# Reviewing a minibinder against cytochrome c556

This site on cytochrome c556 posed a mixed chemical problem. A binder had to cover a largely nonpolar helical surface, rich in glycine and leucine, while also satisfying the charged side chains and exposed backbone around it.

Target sequence: MKKRLIALVVASLAFGTTASAQDDFSGALKARKGQFNILAINLGILGGMAKGETPYDAEAAQTAADTLVAVSMINQPPLFPAGSDNMSIEDTRAQPSVWDNREDFLAKWAGLGEAALKIQAAAGTGQEALGPMLGMLGGACKACHDNHRAPAG

Starting minibinder, 69 residues: MSLREVAEALAKALSIDSSEDEIRRAFRRLAERLDEGDALFEFVLAFLEVIEPDVADEFERYYRRARRR

Modelled complex:
């Protein structure tokens, strides 16, 4: 009786349950990267118009701005599961503060949403509106990175 | 040179998950590929100065060096 129980415990430990923990986060990491890719594509569209690389088109500018707002509405907590911080796994710079100061993290993401809403209101009004709005968006990105992304080096 | 390449580099800088090396490599490649007098250079530099000032400095140096060959 006792020998069978000991063998089961040893077998459980031998299968290396720690190896699967890294795989549990691959979907969330892909989703986090994907939302930033969508932001980047639309930021590039607006920036290209702002600087004259492409002709200003009010409808295209509006559609890009609408997309920034849509991304800002993505529910963040499921993309940041517990244990997916830079102290616990590779392939992220997300600091523990994303979890330990969750209120500030969500406030910074909401700040991105506030910037996106202002861009949405202004992007279709003319090329001149795009430069200042993109600077404001950059400030919102920096505000989150300063508190919640591990510093370089 | 396309907006796609600019977007690929910007996505690295915007992401909470990109390593410092990934970001620096992306903008080095972008700087070497952009055309002289490119409006996209001015946009990217201005945006990077807000969110990644050290990368912005390197990006500008690589861009200027590629023009001095």
């Amino acid at each position: 009786m006792k020998k069978r129980l000991i063998a089961l415990v040893v077998a459980s430990l031998a299968f290396g349950t720690t190896a699967s923990a890294q795989d549990d986060f691959s979907g969330a990491l892909k989703a986090r990267k994907g939302q930033f890719n969508i932001l980047a594509i639309n930021l590039g569209i607006l920036g290209g118009m702002a600087k004259g690389e492409t002709p200003y088109d009010a409808e295209a500018a509006q559609t890009a701005a609408d997309t920034l707002v849509a991304v800002s509405m993505i529910n963040q907590p499921p993309l940041f599961p517990a244990g997916s911080d830079n102290m616990s796994i590779e392939d992220t710079r997300a600091q523990p503060s994303v979890w330990d100061n969750r209120e500030d993290f969500l406030a910074k993401w909401a700040g991105l949403g506030e910037a996106a809403l202002k861009i949405q209101a202004a992007a279709g009004t003319g090329q001149e509106a795009l430069g200042p709005m993109l600077g404001m968006l950059g400030g919102a990105c920096k505000a989150c990175h300063d508190n919640h992304r591990a510093p370089a080096g | 040179m396309s907006l796609r390449e600019v977007a690929e580099a910007l996505a690295k800088a915007l992401s909470i998950d990109s390593s410092e090396d990934e970001i620096r490599r992306a903008f080095r490649r972008l700087a070497e590929r952009l055309d002289e007098g490119d409006a996209l250079f001015e946009f990217v530099l201005a945006f990077l100065e807000v969110i990644e000032p050290d990368v912005a400095d390197e990006f500008e140096r690589y861009y200027r060096r590629a023009r001095r060959r």

All structures and binding effects described here came from computation, and none was measured in a laboratory.

In the starting model, binder Leu14, Phe43 and Phe47 covered the nonpolar surface. Binder Ile16 paired its backbone with target Arg93 and Ala94, while binder Asp17 and Glu52 formed salt bridges with target Arg32 and Arg149, respectively. Each mutant was built on and compared with the baseline, the best design up to that point.

## L14M/A39G

L14M/A39G was predicted to bind far more weakly than the baseline. In helix 1, Met14 kept the backbone hydrogen bond to target His145 but traded target Phe36 and Cys141 for Leu43. In helix 3, Gly39 gave up alanine's packing against target Lys51 and Glu53. Binder Ile16 also lost target Phe36, so thinner packing may explain the decline.

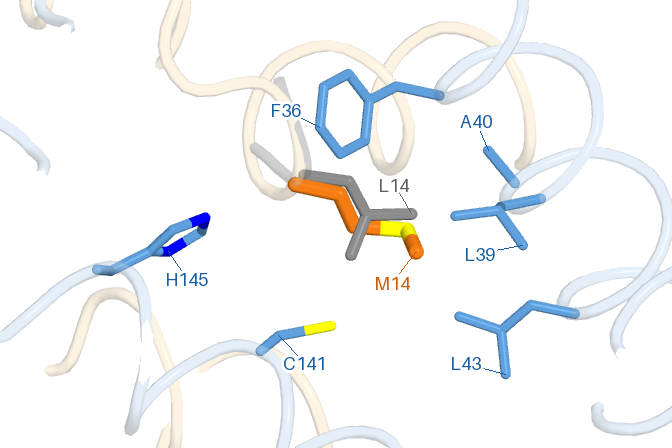
L14M among target Phe36, Leu43 and Cys141, with the old side chain gray, the new one orange and target residues blue. Only one of the repeated predictions is pictured each time, with dashes for its possible hydrogen bonds; only those that persist from model to model count as bonds in the text.

## I23L/F43L/V50R/E52R

Adding I23L/F43L/V50R/E52R was expected to weaken binding greatly. No reliable pose emerged, leaving only the old contacts as a guide. F43L removed the ring lying over target Gly44 and Gly47, and E52R reversed the charge facing target Arg149, both plausible costs.

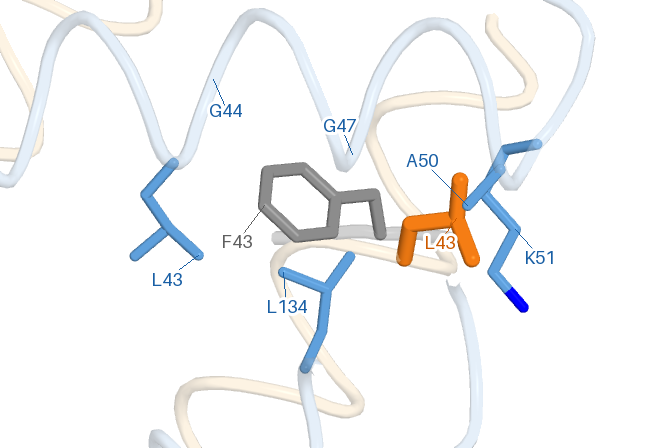
F43L, laid onto the baseline pose, near target Leu43, Gly44, Gly47 and Lys51.

## A39G/A46E

Introducing A39G/A46E brought essentially no shift in predicted binding, and the pair was not kept. Gly39 only grazed target Lys51 and Glu53, while Glu46, also in helix 3, made a salt bridge to that lysine where alanine had no steady contact. Gain and loss may have cancelled.

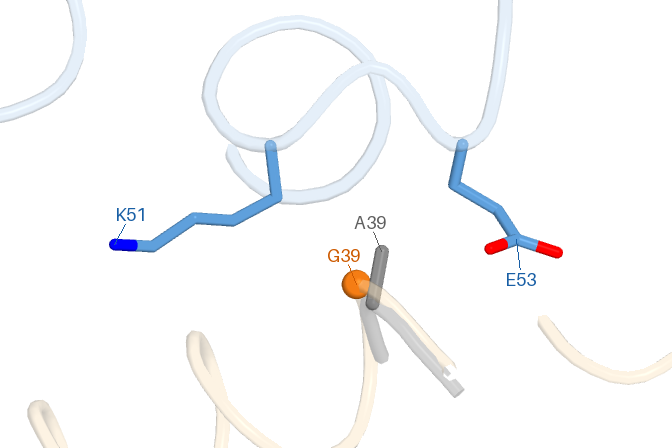
A39G beside target Lys51 and Glu53.

## A39G/F43Y

A39G/F43Y yielded a much looser binder in the model. Tyr43 hydrogen-bonded to the backbone of target Leu43 and reached target Leu134, but lost phenylalanine's packing against target Leu43 and Gly44. The hydroxyl may have suited this nonpolar patch poorly, although Gly39 also shed contacts.

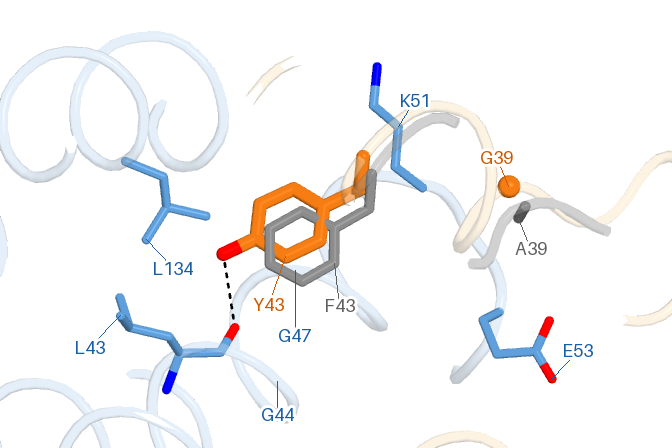
F43Y and A39G with target Leu43, Gly47, Lys51 and Leu134.

## L14M/I23V/V50R/I51F

L14M/I23V/V50R/I51F was computed to bind far more weakly, with no dependable pose. Binder Val50 and Ile51 had rested against target Gly138. Glycine lets a partner approach closely, so arginine and phenylalanine may have been too large there.

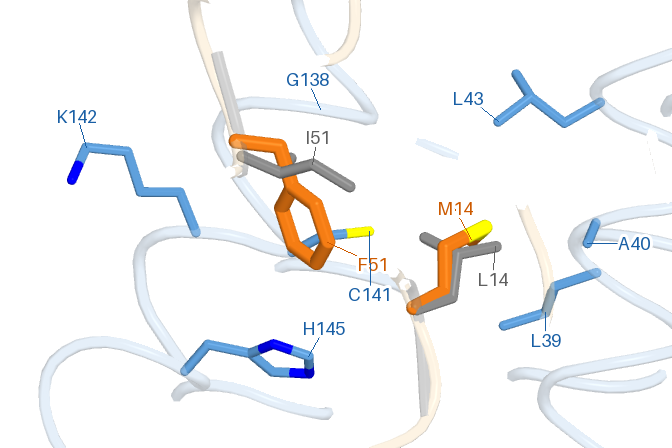
L14M and I51F with target Leu43, Gly138, Cys141 and His145.

## D17E/F43V

Adding D17E/F43V was predicted to make binding much weaker, and the binder's placement became uncertain. Lengthening loop residue Asp17 may have disturbed its bonds to target Arg32 and Thr92. Valine probably could not cover the target surface beneath the Phe43 ring.

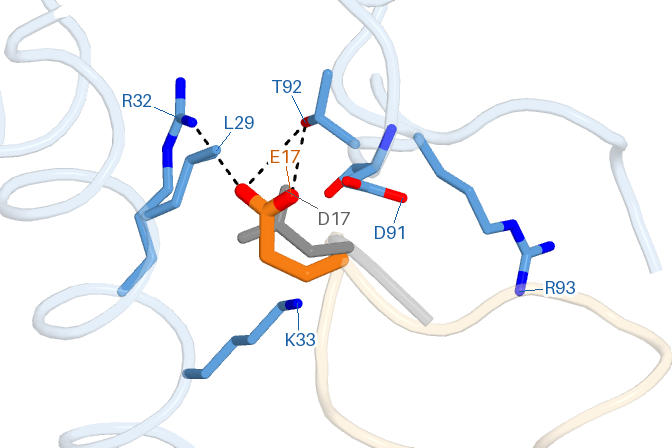
D17E near target Arg32, Lys33 and Thr92.

## A7W/L14M/D17V/L40K

Introducing A7W/L14M/D17V/L40K brought a steep decline in modelled binding and no trustworthy complex. Val17 could not replace aspartate's salt bridge to target Arg32, and tryptophan may have crowded target Ile41, where binder Ala7 had fitted.

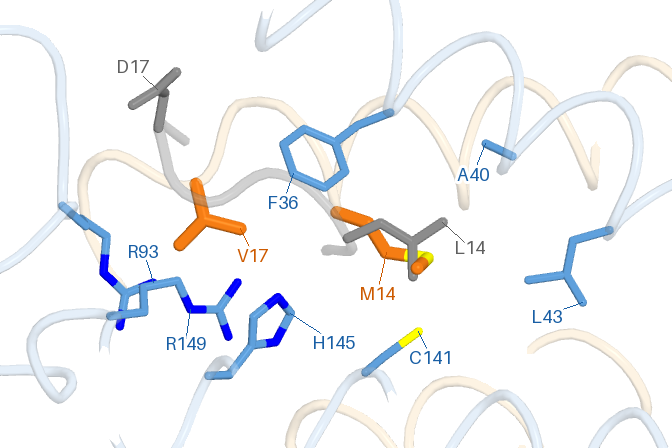
L14M and D17V, laid onto the baseline pose, with target Phe36, Arg93 and His145.

## L10I/L14M/V50E/A66R

L10I/L14M/V50E/A66R yielded a far looser predicted binder whose pose was unresolved. Glu50 put a charge where valine had met target Gly138, and Ile10 changed the branching beside target Leu43. Either might have hurt, whereas binder Ala66 had made no lasting target contact.

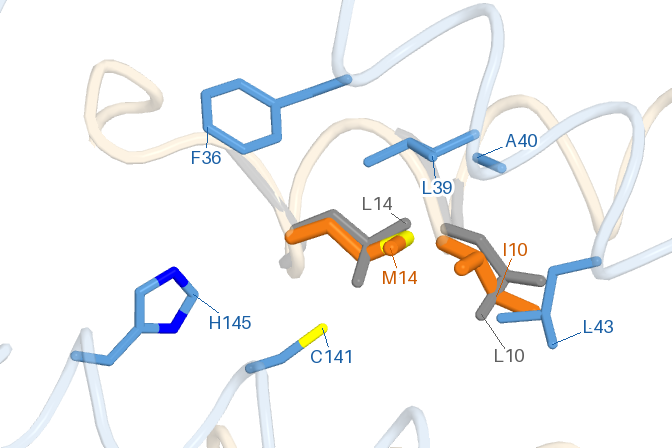
L14M and L10I with target Phe36, Leu39 and Leu43.

## L14M/E20D

L14M/E20D was predicted to bind more strongly and became the baseline. Flexible Met14 again exchanged target Phe36 and Cys141 for Leu43, but this time binder Ile16 gained target His148. Asp20, in helix 2, touched target Ala152 as glutamate had. These contacts did not fully explain the contrast with L14M/A39G, and neither substitution could be credited alone.

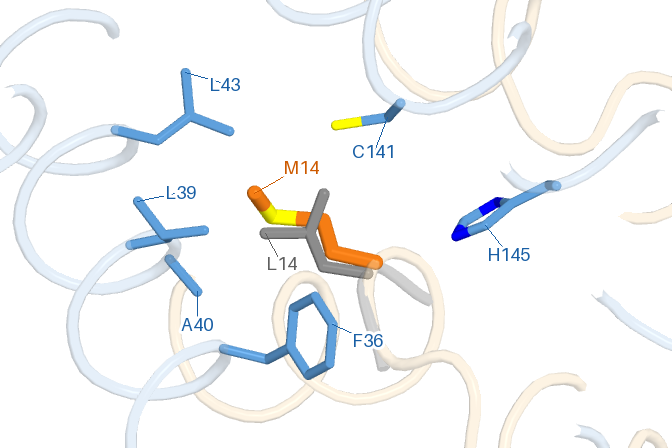
L14M with target Leu39, Ala40, Leu43 and His145.

## A13L/L40A

Adding A13L/L40A to the new baseline was expected to weaken binding sharply. Leu13 kept alanine's backbone hydrogen bond to target Arg149, while Ala40 scarcely reached target Glu53, against which leucine had packed. That loss may have mattered, despite a new contact between binder Ile51 and target Cys141.

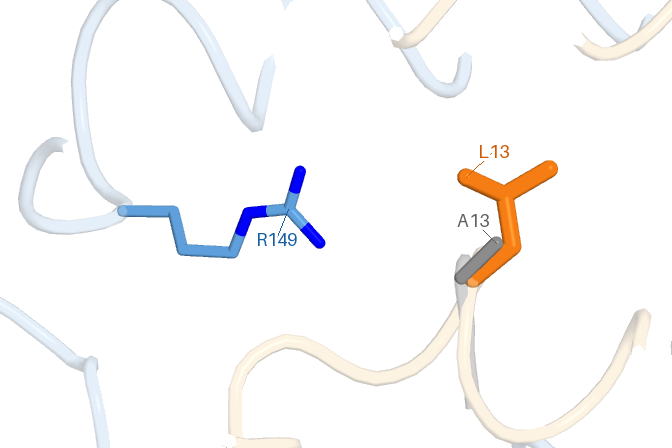
A13L beside target Arg149.

## A7V/L10I/I23V/V50E

Introducing A7V/L10I/I23V/V50E caused a large drop in computed binding and left no credible pose. Burying glutamate against target Gly138 was a possible cause. So was placing β-branched residues, which favor helices less, where helix 1 met target Ala40, Ile41 and Leu43.

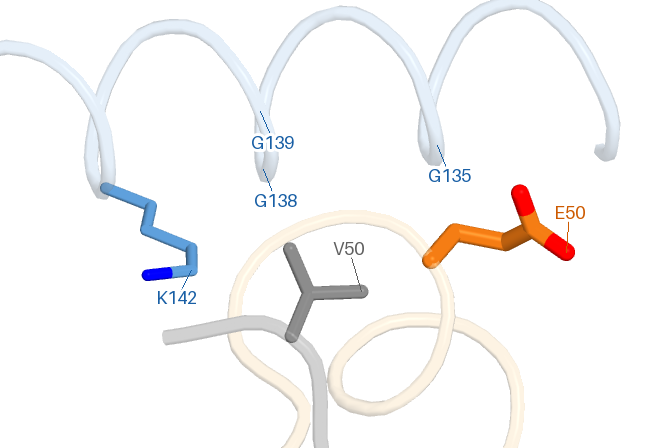
V50E, laid onto the baseline pose, near target Gly135, Gly138 and Lys142.

## A7L/M14D/L40Y/F47L

A7L/M14D/L40Y/F47L yielded a much looser modelled binder that could not be placed reliably. Asp14 brought a charge to the patch of target Leu39, Ala40 and Leu43, where shedding water would probably be costly. F47L also removed the ring between target Leu43 and Gly138.

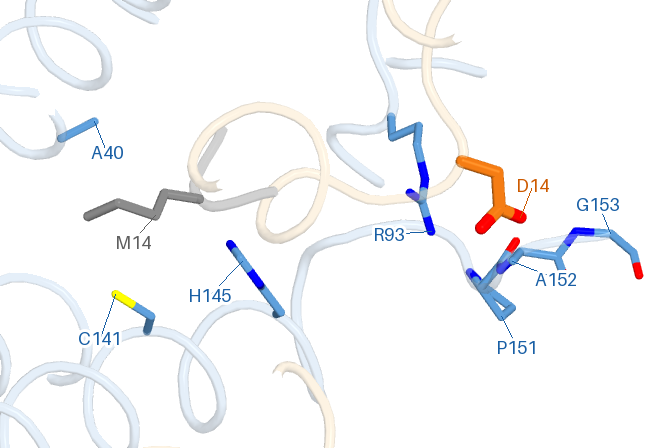
M14D, laid onto the baseline pose, near target Ala40, Cys141 and His145.

## E8D/D38P/A46E/V50I

E8D/D38P/A46E/V50I was predicted to bind more strongly and was carried forward as the baseline. Glu46 added the salt bridge to target Lys51, now with binder Ala39 intact. Ile50, slightly larger than valine and still nonpolar, kept target Gly138 and reached Gly135 and Lys142 as well. Pro38 removed a negative charge near target Glu53, probably easing repulsion, while position 8 had no steady target contact before or after. The individual contributions could not be separated.

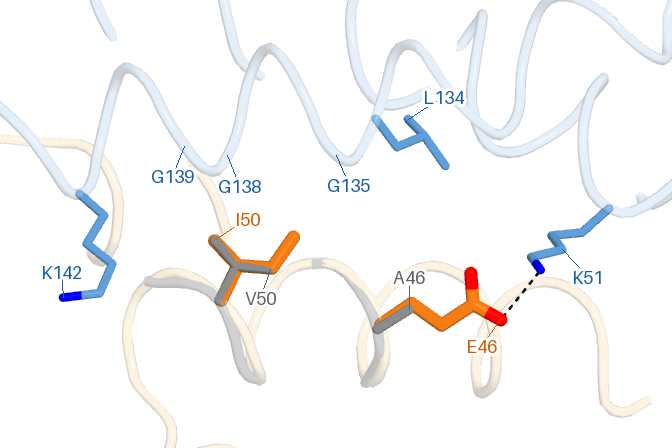
V50I and A46E with target Lys51, Gly135, Gly138 and Lys142.

## S18G/E52Y

Adding the loop substitutions S18G/E52Y was expected to make binding far weaker. Gly18 lost serine's backbone hydrogen bond to target Arg93, and Tyr52 replaced the salt bridge to target Arg149 with glancing contacts. Binder Ala7 and Met14 also lost target Ala40 and Cys141, respectively, suggesting that the polar links had helped seat helix 1.

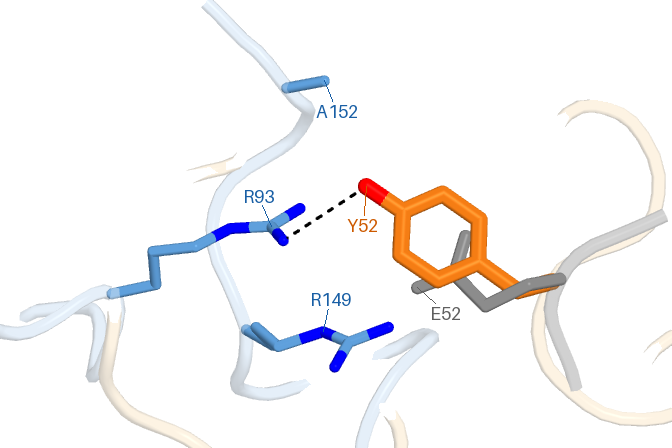
E52Y near target Arg93, Arg149 and Ala152.

## R4Y/S15G/I51H/E52G

Introducing R4Y/S15G/I51H/E52G brought a severe decline in predicted binding, with no settled pose. Likely costs included losing the Glu52 charge opposite target Arg149 and the Ser15 side chain against target Phe36. Histidine also put a polar ring where Ile51 had met target Gly138.

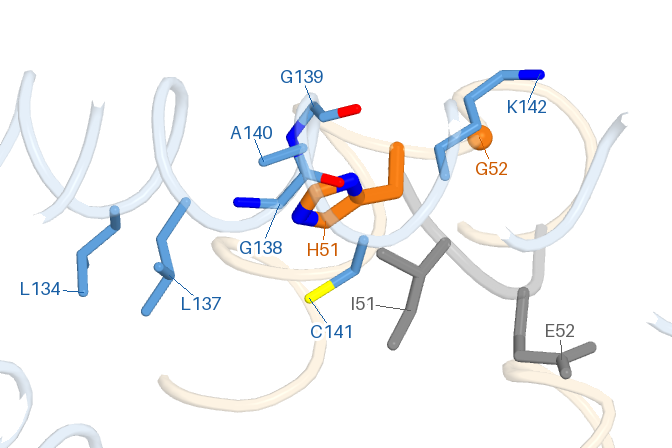
I51H and E52G, laid onto the baseline pose, near target Gly138, Cys141 and Lys142.

## R4W/I16E/I23D/E42Q

R4W/I16E/I23D/E42Q yielded a far looser computed binder with an uncertain pose. Binder Ile16 had nestled among target Phe80, Ala94, His148 and Arg149, where glutamate probably could not replace its nonpolar packing. The other substitutions, including E42Q beside target Lys51, may have contributed.

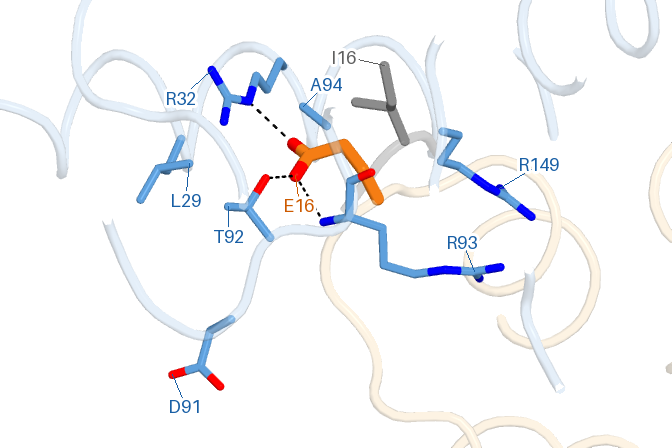
I16E near target Arg32, Arg93, Ala94 and Arg149.

## E8D/L14M/E20D/D38P/A46E/V50I

The best design combined L14M/E20D with E8D/D38P/A46E/V50I. It was predicted to bind far better than the starting binder, with a confidently modelled interface.

Final sequence: MSLREVADALAKAMSIDSSDDEIRRAFRRLAERLDEGPALFEFVLEFLEIIEPDVADEFERYYRRARRR

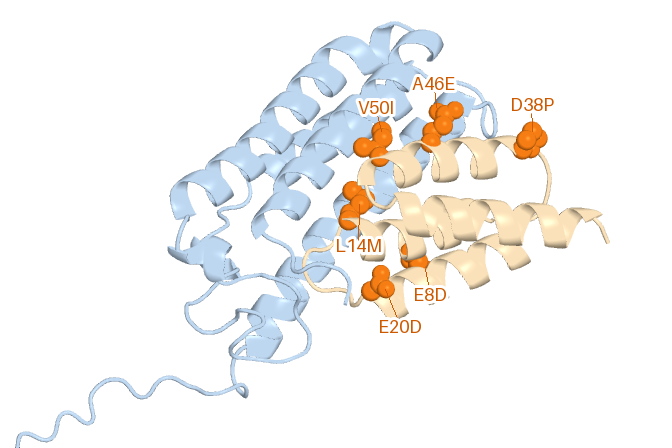
The whole final complex, with the target pale blue, the binder pale orange and side chains that differ from the start as orange spheres.

The predictions favored a closely fitted nonpolar center. In the binder, that meant Met14 against target Leu39, Ala40 and Leu43, Ile16 against target Phe80, phenylalanines at 43 and 47 over the glycine-rich helices, and isoleucines at 50 and 51 on target Gly138. Around this center they favored acidic binder residues at 17, 46 and 52, facing target Arg32, Lys51 and Arg149, respectively. They also favored intact backbone hydrogen bonds from the loop at 15 to 18, retention of Ala39 and Leu40, and no negative charge at 38.

The predictions disfavored mutants that put charge at binder positions 14, 16 or 50, replaced Phe43, enlarged Ala7 or removed the acid at 17 or 52. Because every mutant carried several substitutions, these preferences for individual positions remained inferences.